Fitting a nanobody to the toxin MazF

How can one binder satisfy a surface that mixes positive charges, exposed backbone and hydrophobic side chains? Charges need partners, backbone groups need well-aimed hydrogen bonds, and hydrophobic groups need cover from water. This is the problem posed by our site on MazF, a bacterial toxin. All structures and outcomes here are computed, so any effect on binding is a prediction rather than a measurement.

The target sequence is: MTTYSFGDIVLIGFPHTSQSEMAKRPALVIYDSADNDLLLARITSQRYTSQSDYRIIDWQDAGLILESYIRLGKLATIEKKYVLRLLGRLQKQEQDKVLSILKDIVCGGH

The starting nanobody is: QVQLVETGGGLVQAGGSLRLSCAASGRTISNFLMAWFRQAPGTEREFVALIYSGGSTNYADSVKGRFVISRDNDKNMAYLQMNSLKSEDTAIYYCGASKIDVFLRNGRNDEDNYWGQGTQVTVSS

Co-folded model of the target and the binder:
């Protein structure tokens, strides 16, 4: 599959990176651009409580086995070829909450 | 290529203490997320505690204040100090290790998540 949707949870890998050999990172898909890139937000099991962090409620549907957090202040653009696999998907209710936080980040401050 | 072996399980009276050890081999775990999960018969595997490579920790509500997770990266070890044990803590305890900052529900063993074979903890009243 070469197209992703907002709310998809993916595993990103960087083969041959010198520092973090098989560095893999789970991420939330924010946007699938037409130029073969994805805009992603980092996911971690580490607890974060800032206004730009979202605690995943239904983490099993996201493909995880414990409470995890989306770091919406940690966005990155990554080429689709670095997607290793689809892990899961946020439920619609959680997608709506994530969109609200993203709106606040972009529109609510300076 | 990480092998995890748990030790330190056993029978203990309620109110007692026990310390579990998780020895890793094959690869250093200094950059790994380490965790303990537990499973009683007829239940799903339950999160207990985790510790990040940087040392920050998180606990299930049911064990918070009683259990302490720790790690010794020089010895390639993780530990779970269990105090004030209750009969509800009876379970097989599994050590887990992850390079990817999460544990995957459908992760591939030997690639994304690594698990030990478990050690039995039995808390008698």
């Amino acid at each position: 599959m070469t197209t992703y949707s907002f709310g998809d949870i993916v595993l990103i890998g960087f083969p041959h990176t010198s520092q973090s050999e098989m560095a893999k990172r789970p991420a939330l898909v924010i946007y699938d651009s037409a130029d073969n890139d994805l805009l992603l937000a980092r996911i971690t099991s580490q607890r974060y409580t800032s206004q730009s962090d979202y605690r995943i409620i239904d983490w099993q549907d996201a493909g995880l086995i414990l409470e995890s957090y989306i770091r919406l202040g940690k966005l990155a653009t990554i080429e689709k070829k670095y997607v290793l696999r689809l892990l899961g998907r946020l439920q619609k209710q959680e997608q709506d909450k994530v969109l609200s936080i993203l709106k606040d980040i972009v529109c609510g401050g300076h | 290529q990480v092998q995890l072996v748990e030790t330190g399980g056993g029978l203990v009276q309620a109110g007692g203490s026990l310390r579990l050890s998780c020895a890793a081999s094959g690869r250093t775990i200094s950059n790994f997320l380490m965790a303990w999960f537990r499973q009683a018969p007829g239940t799903e595997r339950e999160f207990v505690a985790l510790i990040y490579s940087g040392g920050s920790t998180n606990y299930a509500d049911s064990v918070k204040g009683r259990f302490v997770i720790s790690r010794d990266n020089d010895k390639n070890m993780a530990y779970l100090q269990m105090n004030s044990l209750k009969s509800e803590d009876t379970a097989i305890y599994y050590c887990g290790a992850s390079k990817i900052d999460v544990f995957l529900r459908n992760g591939r063993n030997d690639e994304d998540n690594y698990w030990g074979q478990g050690t039995q903890v039995t808390v008698s009243s």

Residues are numbered sequentially along each chain, without antibody-specific numbering, and substitutions are always in the binder. Its CDR3 loop runs across the site, while its framework residues Phe37, Phe47 and Trp115 cover the target's Ile65 and Leu66. Each variant is compared with the parent, the best design so far.

What does Lys99Arg + Phe103Ile + Asp112Gly do? Lys99 has no stable partner, Phe103 rests on the target's Ile65 and pairs with its backbone, and Asp112 forms salt bridges to the target's Lys24 and Arg85. The variant ranks lower and cannot be placed reliably. Losing both an aromatic ring and an acid may be responsible.

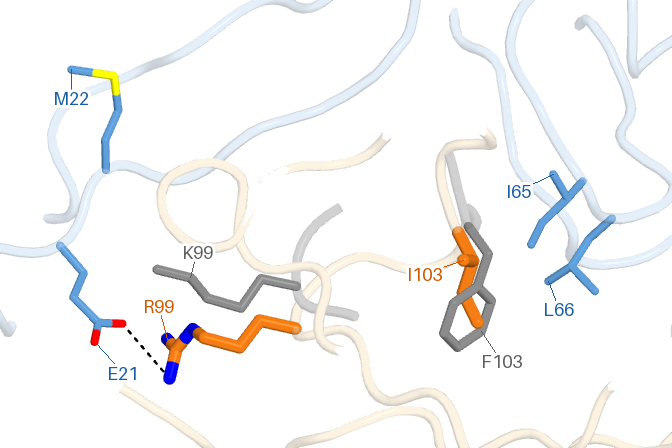
Phe103Ile and Lys99Arg near the target's Glu21, Ile65 and Leu66, with old side chains gray, new ones orange and target residues blue. Here and below, any dashes link polar atoms that lie close in one sampled model; a bond that most other predictions lack is treated as absent in the text.

How about Leu33Ala + Asp101Phe + Arg105Ala? Leu33 grazes the target's Ser45, Asp101 makes polar contacts with Arg42, Thr44 and Ser45, and Arg105 lies along the target's Gln60 and Gly63 to Ile65. This ranks lower too, with an uncertain binding mode. Phenylalanine cannot replace a carboxylate's bonds, though any of the substitutions could contribute.

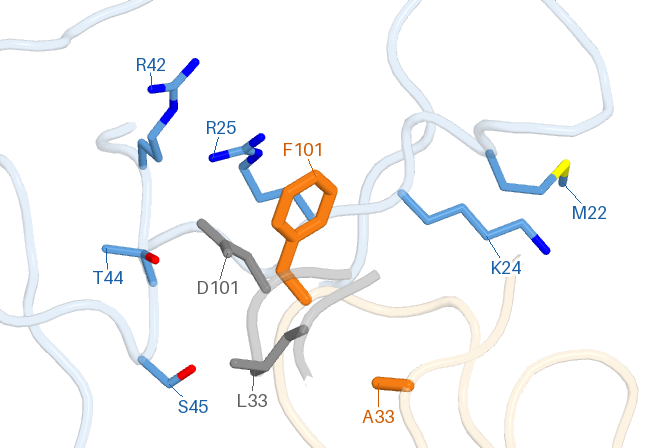
Asp101Phe and Leu33Ala near the target's Arg42, Thr44 and Ser45.

Where does Lys99Met + Leu104Ser + Arg108Glu lead? Lys99 is unpartnered, Leu104 touches the target's Leu87, and Arg108 sits near the target's likewise positive Arg85. It leads to a lower rank and no dependable placement. Any relief of repulsion may be outweighed by serine's poor hydrophobic cover.

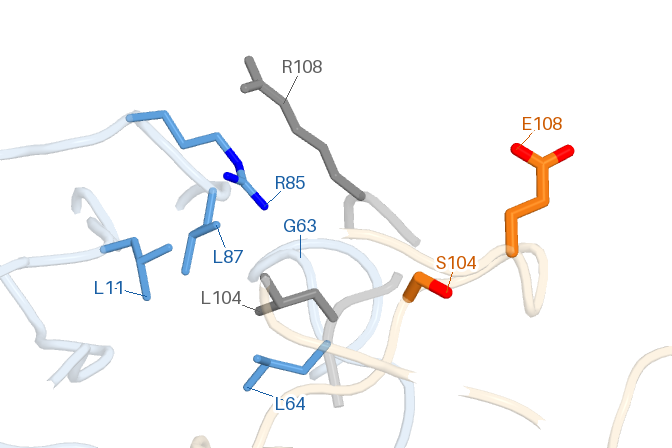
Leu104Ser and Arg108Glu near the target's Arg85 and Leu87, overlaid on the parent's pose.

What follows from Arg27Lys + Leu104Trp? Arg27, in CDR1, forms a salt bridge with the target's Glu21, and Leu104 meets Leu87. The variant ranks far higher and becomes the parent. Lys27 holds no steady contact, but Trp104 reaches the target's Leu11 and Pro26 as well as Leu87. The binder's Asp101 exchanges Arg42 for Arg25, and its Asn106 gains a backbone hydrogen bond with Arg85. Broader hydrophobic cover is a plausible cause, although neither substitution is tested alone.

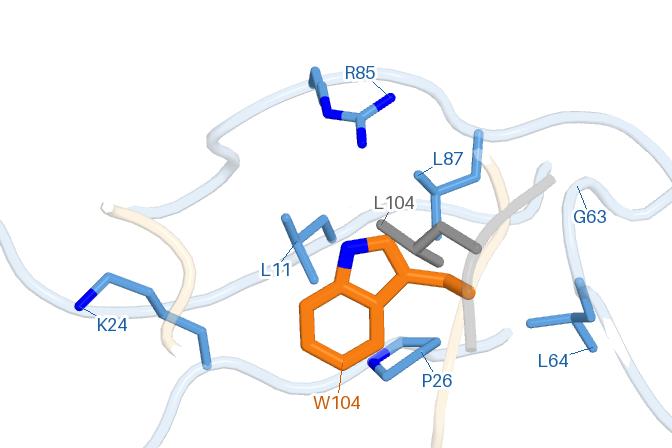
Leu104Trp beside the target's Leu11, Pro26 and Leu87.

How does Ile100Thr + Arg105Asn compare? Ile100 leans on the target's Arg25, while Arg105 hydrogen-bonds to the backbone of Gln60 and Gly63. The pair ranks lower. Both new residues only brush the target, and Trp104 loses Leu87, suggesting that smaller side chains seat the loop less well.

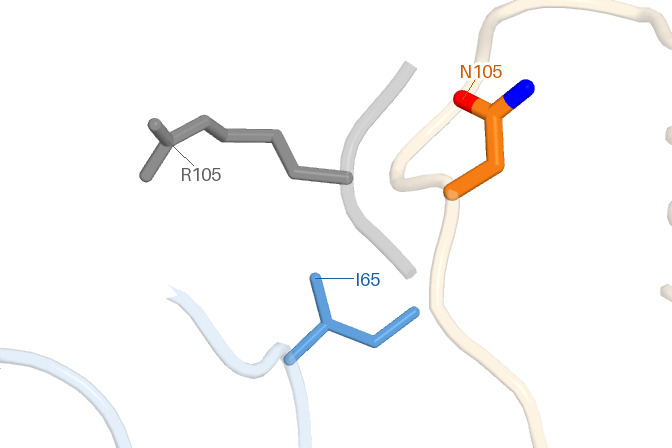
Arg105Asn near the target's Ile65, with the parent overlaid on the variant's pose.

What of Ser53Asp alone, at a CDR2 position with no lasting target contact? It ranks far lower. The aspartate finds no partner either, so the contacts leave this drop unexplained.

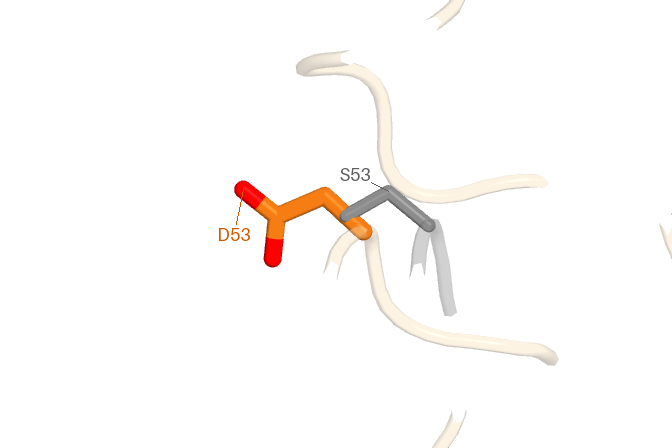
Ser53Asp, with no target residue close enough to be drawn.

What happens with Asp101Trp + Trp104Tyr + Arg108Lys? Asp101 bonds to the target's Arg25, Thr44 and Ser45, Trp104 covers the patch around Leu87, and Arg108 remains near Arg85. The variant ranks far lower, and its position on the target is unresolved. A bulky ring in the aspartate's polar niche is one likely difficulty.

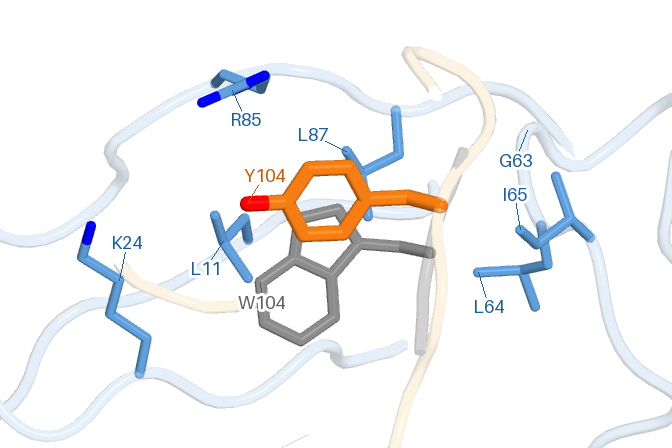
Trp104Tyr near the target's Leu11, Arg85 and Leu87.

And Asp101Glu + Gly107Asn + Glu111Asp, which preserves every charge? Asp101 holds the same polar network, Gly107 skims the target's Arg85, and Glu111 touches Leu11 and forms a salt bridge to Arg85. Again the rank is far lower, without a trustworthy complex. The acids' reach, or glycine's flexibility, may matter as much as charge.

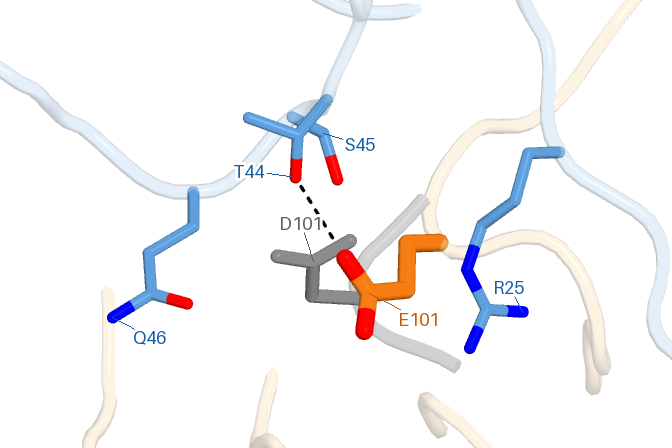
Asp101Glu beside the target's Arg25, Thr44, Ser45 and Gln46.

What comes of Ile100Trp + Trp104Met + Gly107Trp? The old residues meet the target at Arg25, at the Leu87 patch and, lightly, at Arg85. This combination ranks far lower and has no convincing fit. Two new indole rings may crowd the loop.

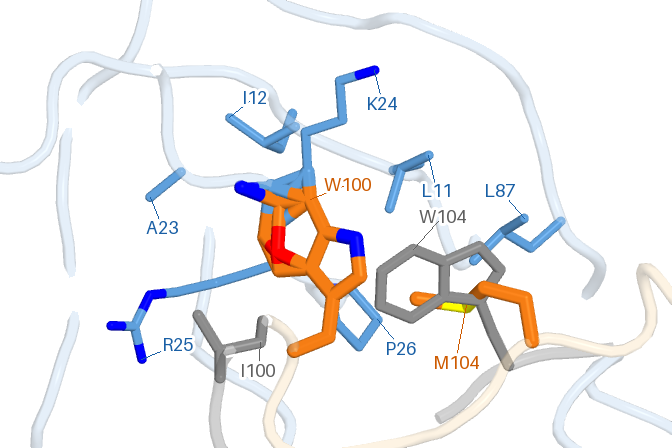
Trp104Met and Ile100Trp near the target's Leu11, Arg25, Pro26 and Leu87.

How does Ile100Val + Asn106Ile + Gly107Glu fare? Ile100 contacts the target's Arg25, Asn106 has its backbone hydrogen bond with Arg85, and Gly107 is just within reach of that arginine. It ranks far lower, with the arrangement left in doubt. Replacing asparagine and glycine, both suited to tight turns, could distort CDR3.

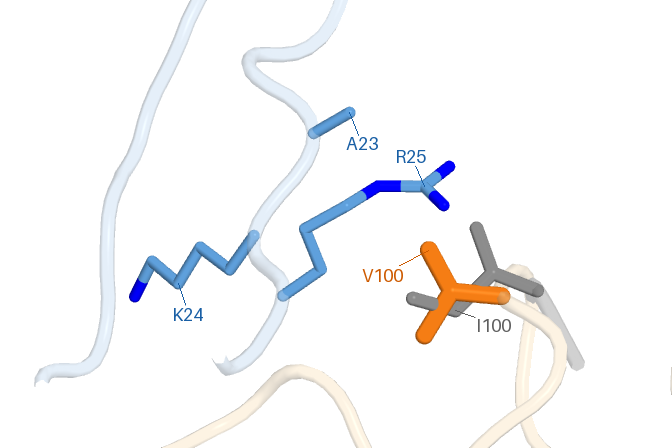
Ile100Val near the target's Ala23, Lys24 and Arg25.

What about Arg105Gly + Gly107Leu + Arg108Gln? Arg105 bonds to the target's Gln60 and Gly63, and the other two flank its Arg85. The result ranks far lower and cannot be positioned with confidence. Removing the like charge at 108 perhaps counts for little beside losing the side chain at 105 and the glycine at 107.

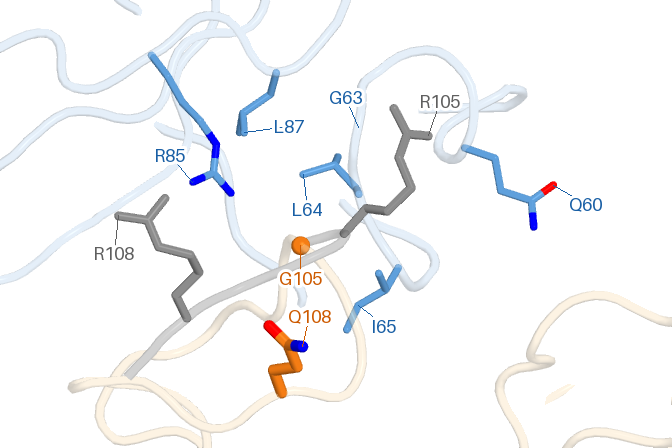
Arg105Gly and Arg108Gln near the target's Gln60, Gly63 and Arg85.

Where does Asp101Pro + Asp112Ile land? Asp101 pairs with the backbone of the target's Ser45 and bonds to Thr44 and Arg25, while Asp112 forms a salt bridge to Lys24. It ranks far lower, with no reliable placement. Both acids are gone and proline has no backbone NH to donate, which probably leaves polar groups unsatisfied.

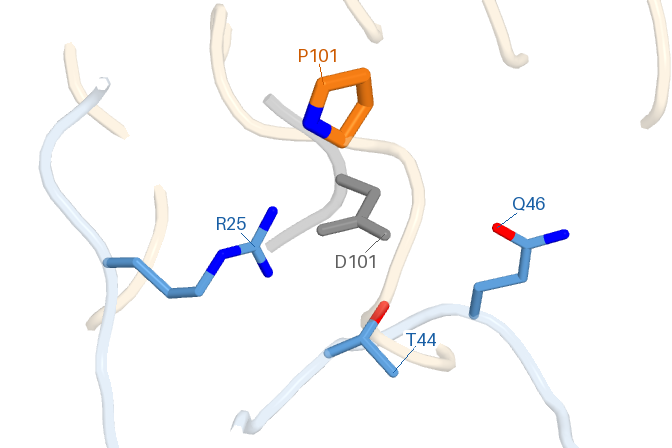
Asp101Pro near the target's Arg25, Thr44 and Gln46, overlaid on the parent's pose.

What does Tyr52Gly + Trp104Leu + Asp112Glu bring? Tyr52 rests on the target's Gln46 and bonds to its backbone, Trp104 spans Leu11, Pro26 and Leu87, and Asp112 pairs with Lys24. This variant ranks higher and is the new parent. Gly52 hardly meets Gln46 and Leu104 keeps only Leu87, but Glu112 forms salt bridges to both Lys24 and Arg85. The binder's Asp101 gives up Arg25 and gains a hydrogen bond to Gln46. The longer acid or the space freed at 52 may help, and tryptophan is evidently dispensable here.

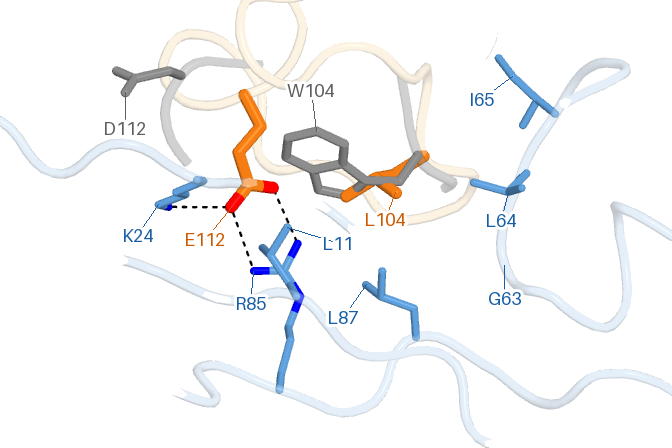
Trp104Leu and Asp112Glu near the target's Lys24, Arg85 and Leu87.

What is the effect of Ser53Ile + Ile100Asn + Phe103Glu? Ser53 now brushes the target's Gln46, Ile100 lies against Lys24, and Phe103 covers Ile65 and Leu66. The rank is far lower and the binding mode unclear. Putting a charge against hydrophobic side chains is a likely cost.

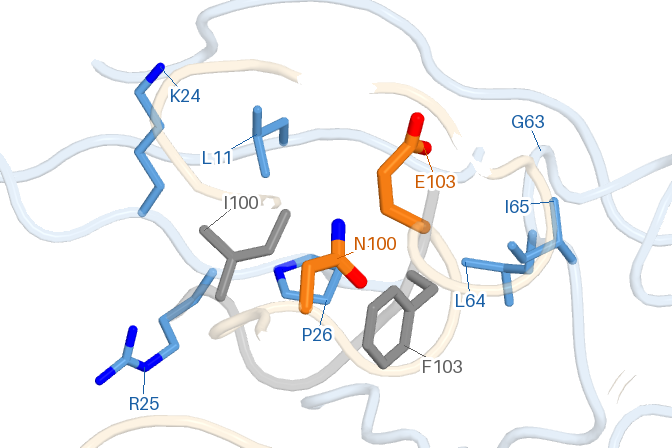
Phe103Glu and Ile100Asn near the target's Lys24 and Ile65, overlaid on the parent's pose.

How does Ser53Asp behave in this parent, where the serine lightly touches the target's Gln46? It ranks higher and is carried forward. Asp53 still only grazes Gln46, while the binder's Asn58 now meets Arg47 and its Arg108 is no longer close to Lys24. The same substitution ranked far lower earlier, so its surroundings matter. The neighboring Tyr52Gly may be the difference, but the contacts do not settle it.

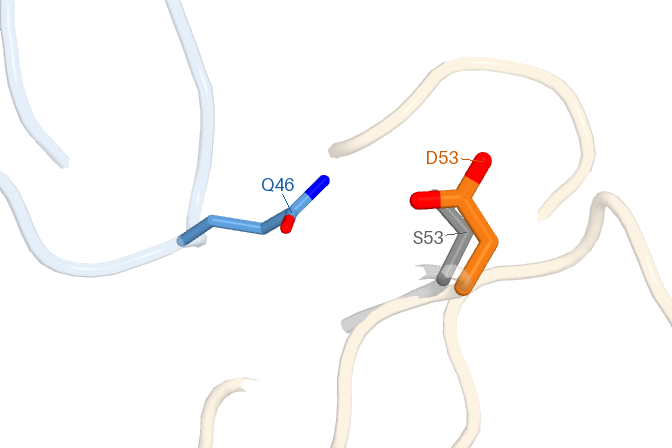
Ser53Asp beside the target's Gln46.

What does Asp101Leu do by itself? The aspartate hydrogen-bonds to the target's Thr44 and Gln46 and pairs with the backbone of Ser45. This single substitution ranks far lower and yields no credible complex. Leucine is similar in shape but cannot accept side-chain hydrogen bonds, which suggests that the carboxylate itself matters.

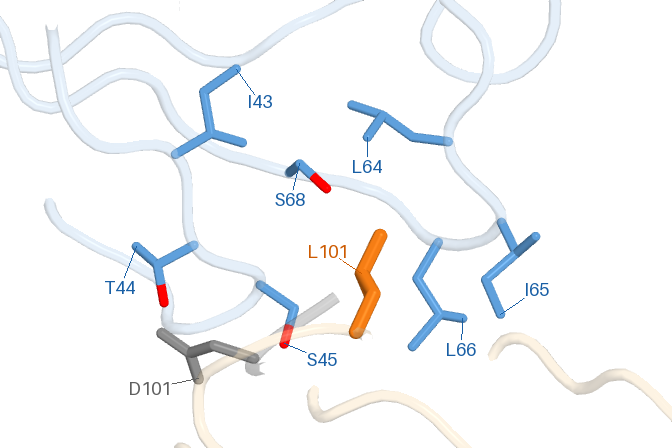
Asp101Leu near the target's Thr44, Ser45 and Leu64.

How about Ser56Asp + Val102Ala + Leu104Ile? Ser56 hydrogen-bonds to the target's Gln46, Val102 nestles among Pro26, Ile43, Thr44 and Leu64, and Leu104 touches Leu87. The variant ranks higher and takes over as parent. Asp56 has no steady partner, Ala102 retains only Pro26, and Ile104 keeps Leu87. However, the binder's Asp101, Phe103 and Asn106 gain hydrogen bonds involving backbone with Thr44, Ser45 and Arg85, respectively. A smaller residue at 102 may let the loop settle, though its effect is not isolated.

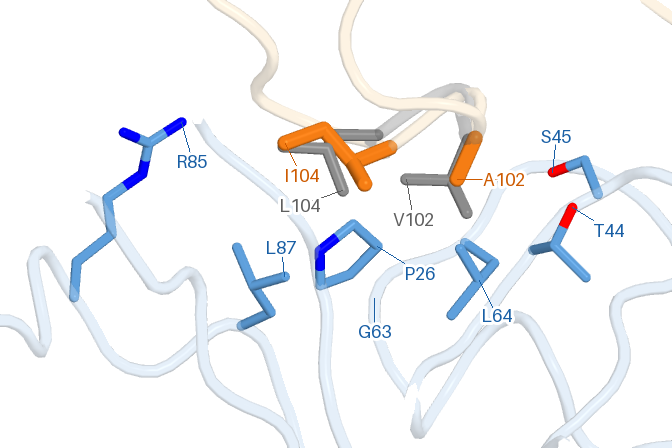
Val102Ala and Leu104Ile near the target's Pro26, Thr44, Leu64 and Leu87.

What happens with Arg105His + Arg108Trp? Arg105 bonds to the backbone of the target's Gln60 and Gly63 and lies against Ile65, while Arg108 scarcely reaches Arg85. The pair ranks lower. His105 keeps the Gly63 backbone bond and the Ile65 contact but misses Gln60, Trp108 finds no steady partner, and Asn106 loses its bond with Arg85. Histidine probably lacks arginine's reach.

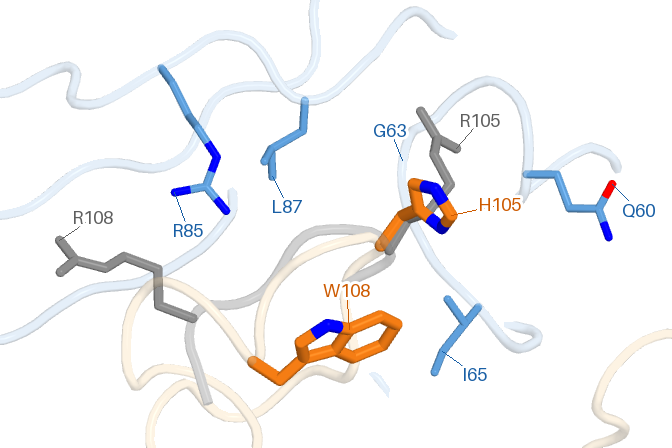
Arg105His and Arg108Trp near the target's Gln60, Gly63, Ile65 and Arg85.

The best design overall therefore carries Arg27Lys + Tyr52Gly + Ser53Asp + Ser56Asp + Val102Ala + Leu104Ile + Asp112Glu. It ranks far higher than the start, and its interface is predicted with confidence.

Its sequence is: QVQLVETGGGLVQAGGSLRLSCAASGKTISNFLMAWFRQAPGTEREFVALIGDGGDTNYADSVKGRFVISRDNDKNMAYLQMNSLKSEDTAIYYCGASKIDAFIRNGRNDEENYWGQGTQVTVSS

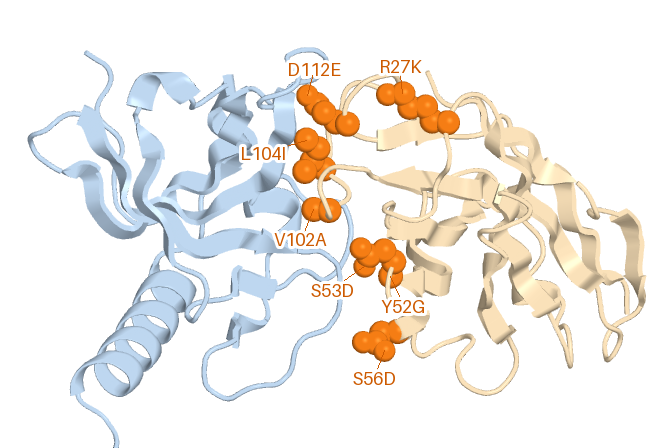
The final complex, with the target pale blue, the binder pale orange and side chains that differ from the start as orange spheres.

So what does this target want? The predictions favor a CDR3 that pairs with exposed target backbone, with aspartate at 101 facing Thr44, Ser45 and Gln46. They favor Phe103 and hydrophobic framework residues over the target's Ile65 and Leu66, and the long Arg105 reaching toward Gln60. Alanine suffices at 102, and 104 suits a hydrophobic residue against Leu87, with isoleucine in the best design. Around the edge, acids at 111 and 112 meet the target's Lys24, the latter also reaching Arg85, and lysines at 27 and 99 meet Glu21.

The predictions argue most directly against losing the carboxylate at 101. Replacing Ile100, Phe103, Arg105 or Gly107, or removing the acid at 112, also accompanies lower ranks, though always alongside other substitutions. Aspartate at 53 is favored only in the parent carrying Gly52, Leu104 and Glu112, so a substitution is best judged in the design that will carry it.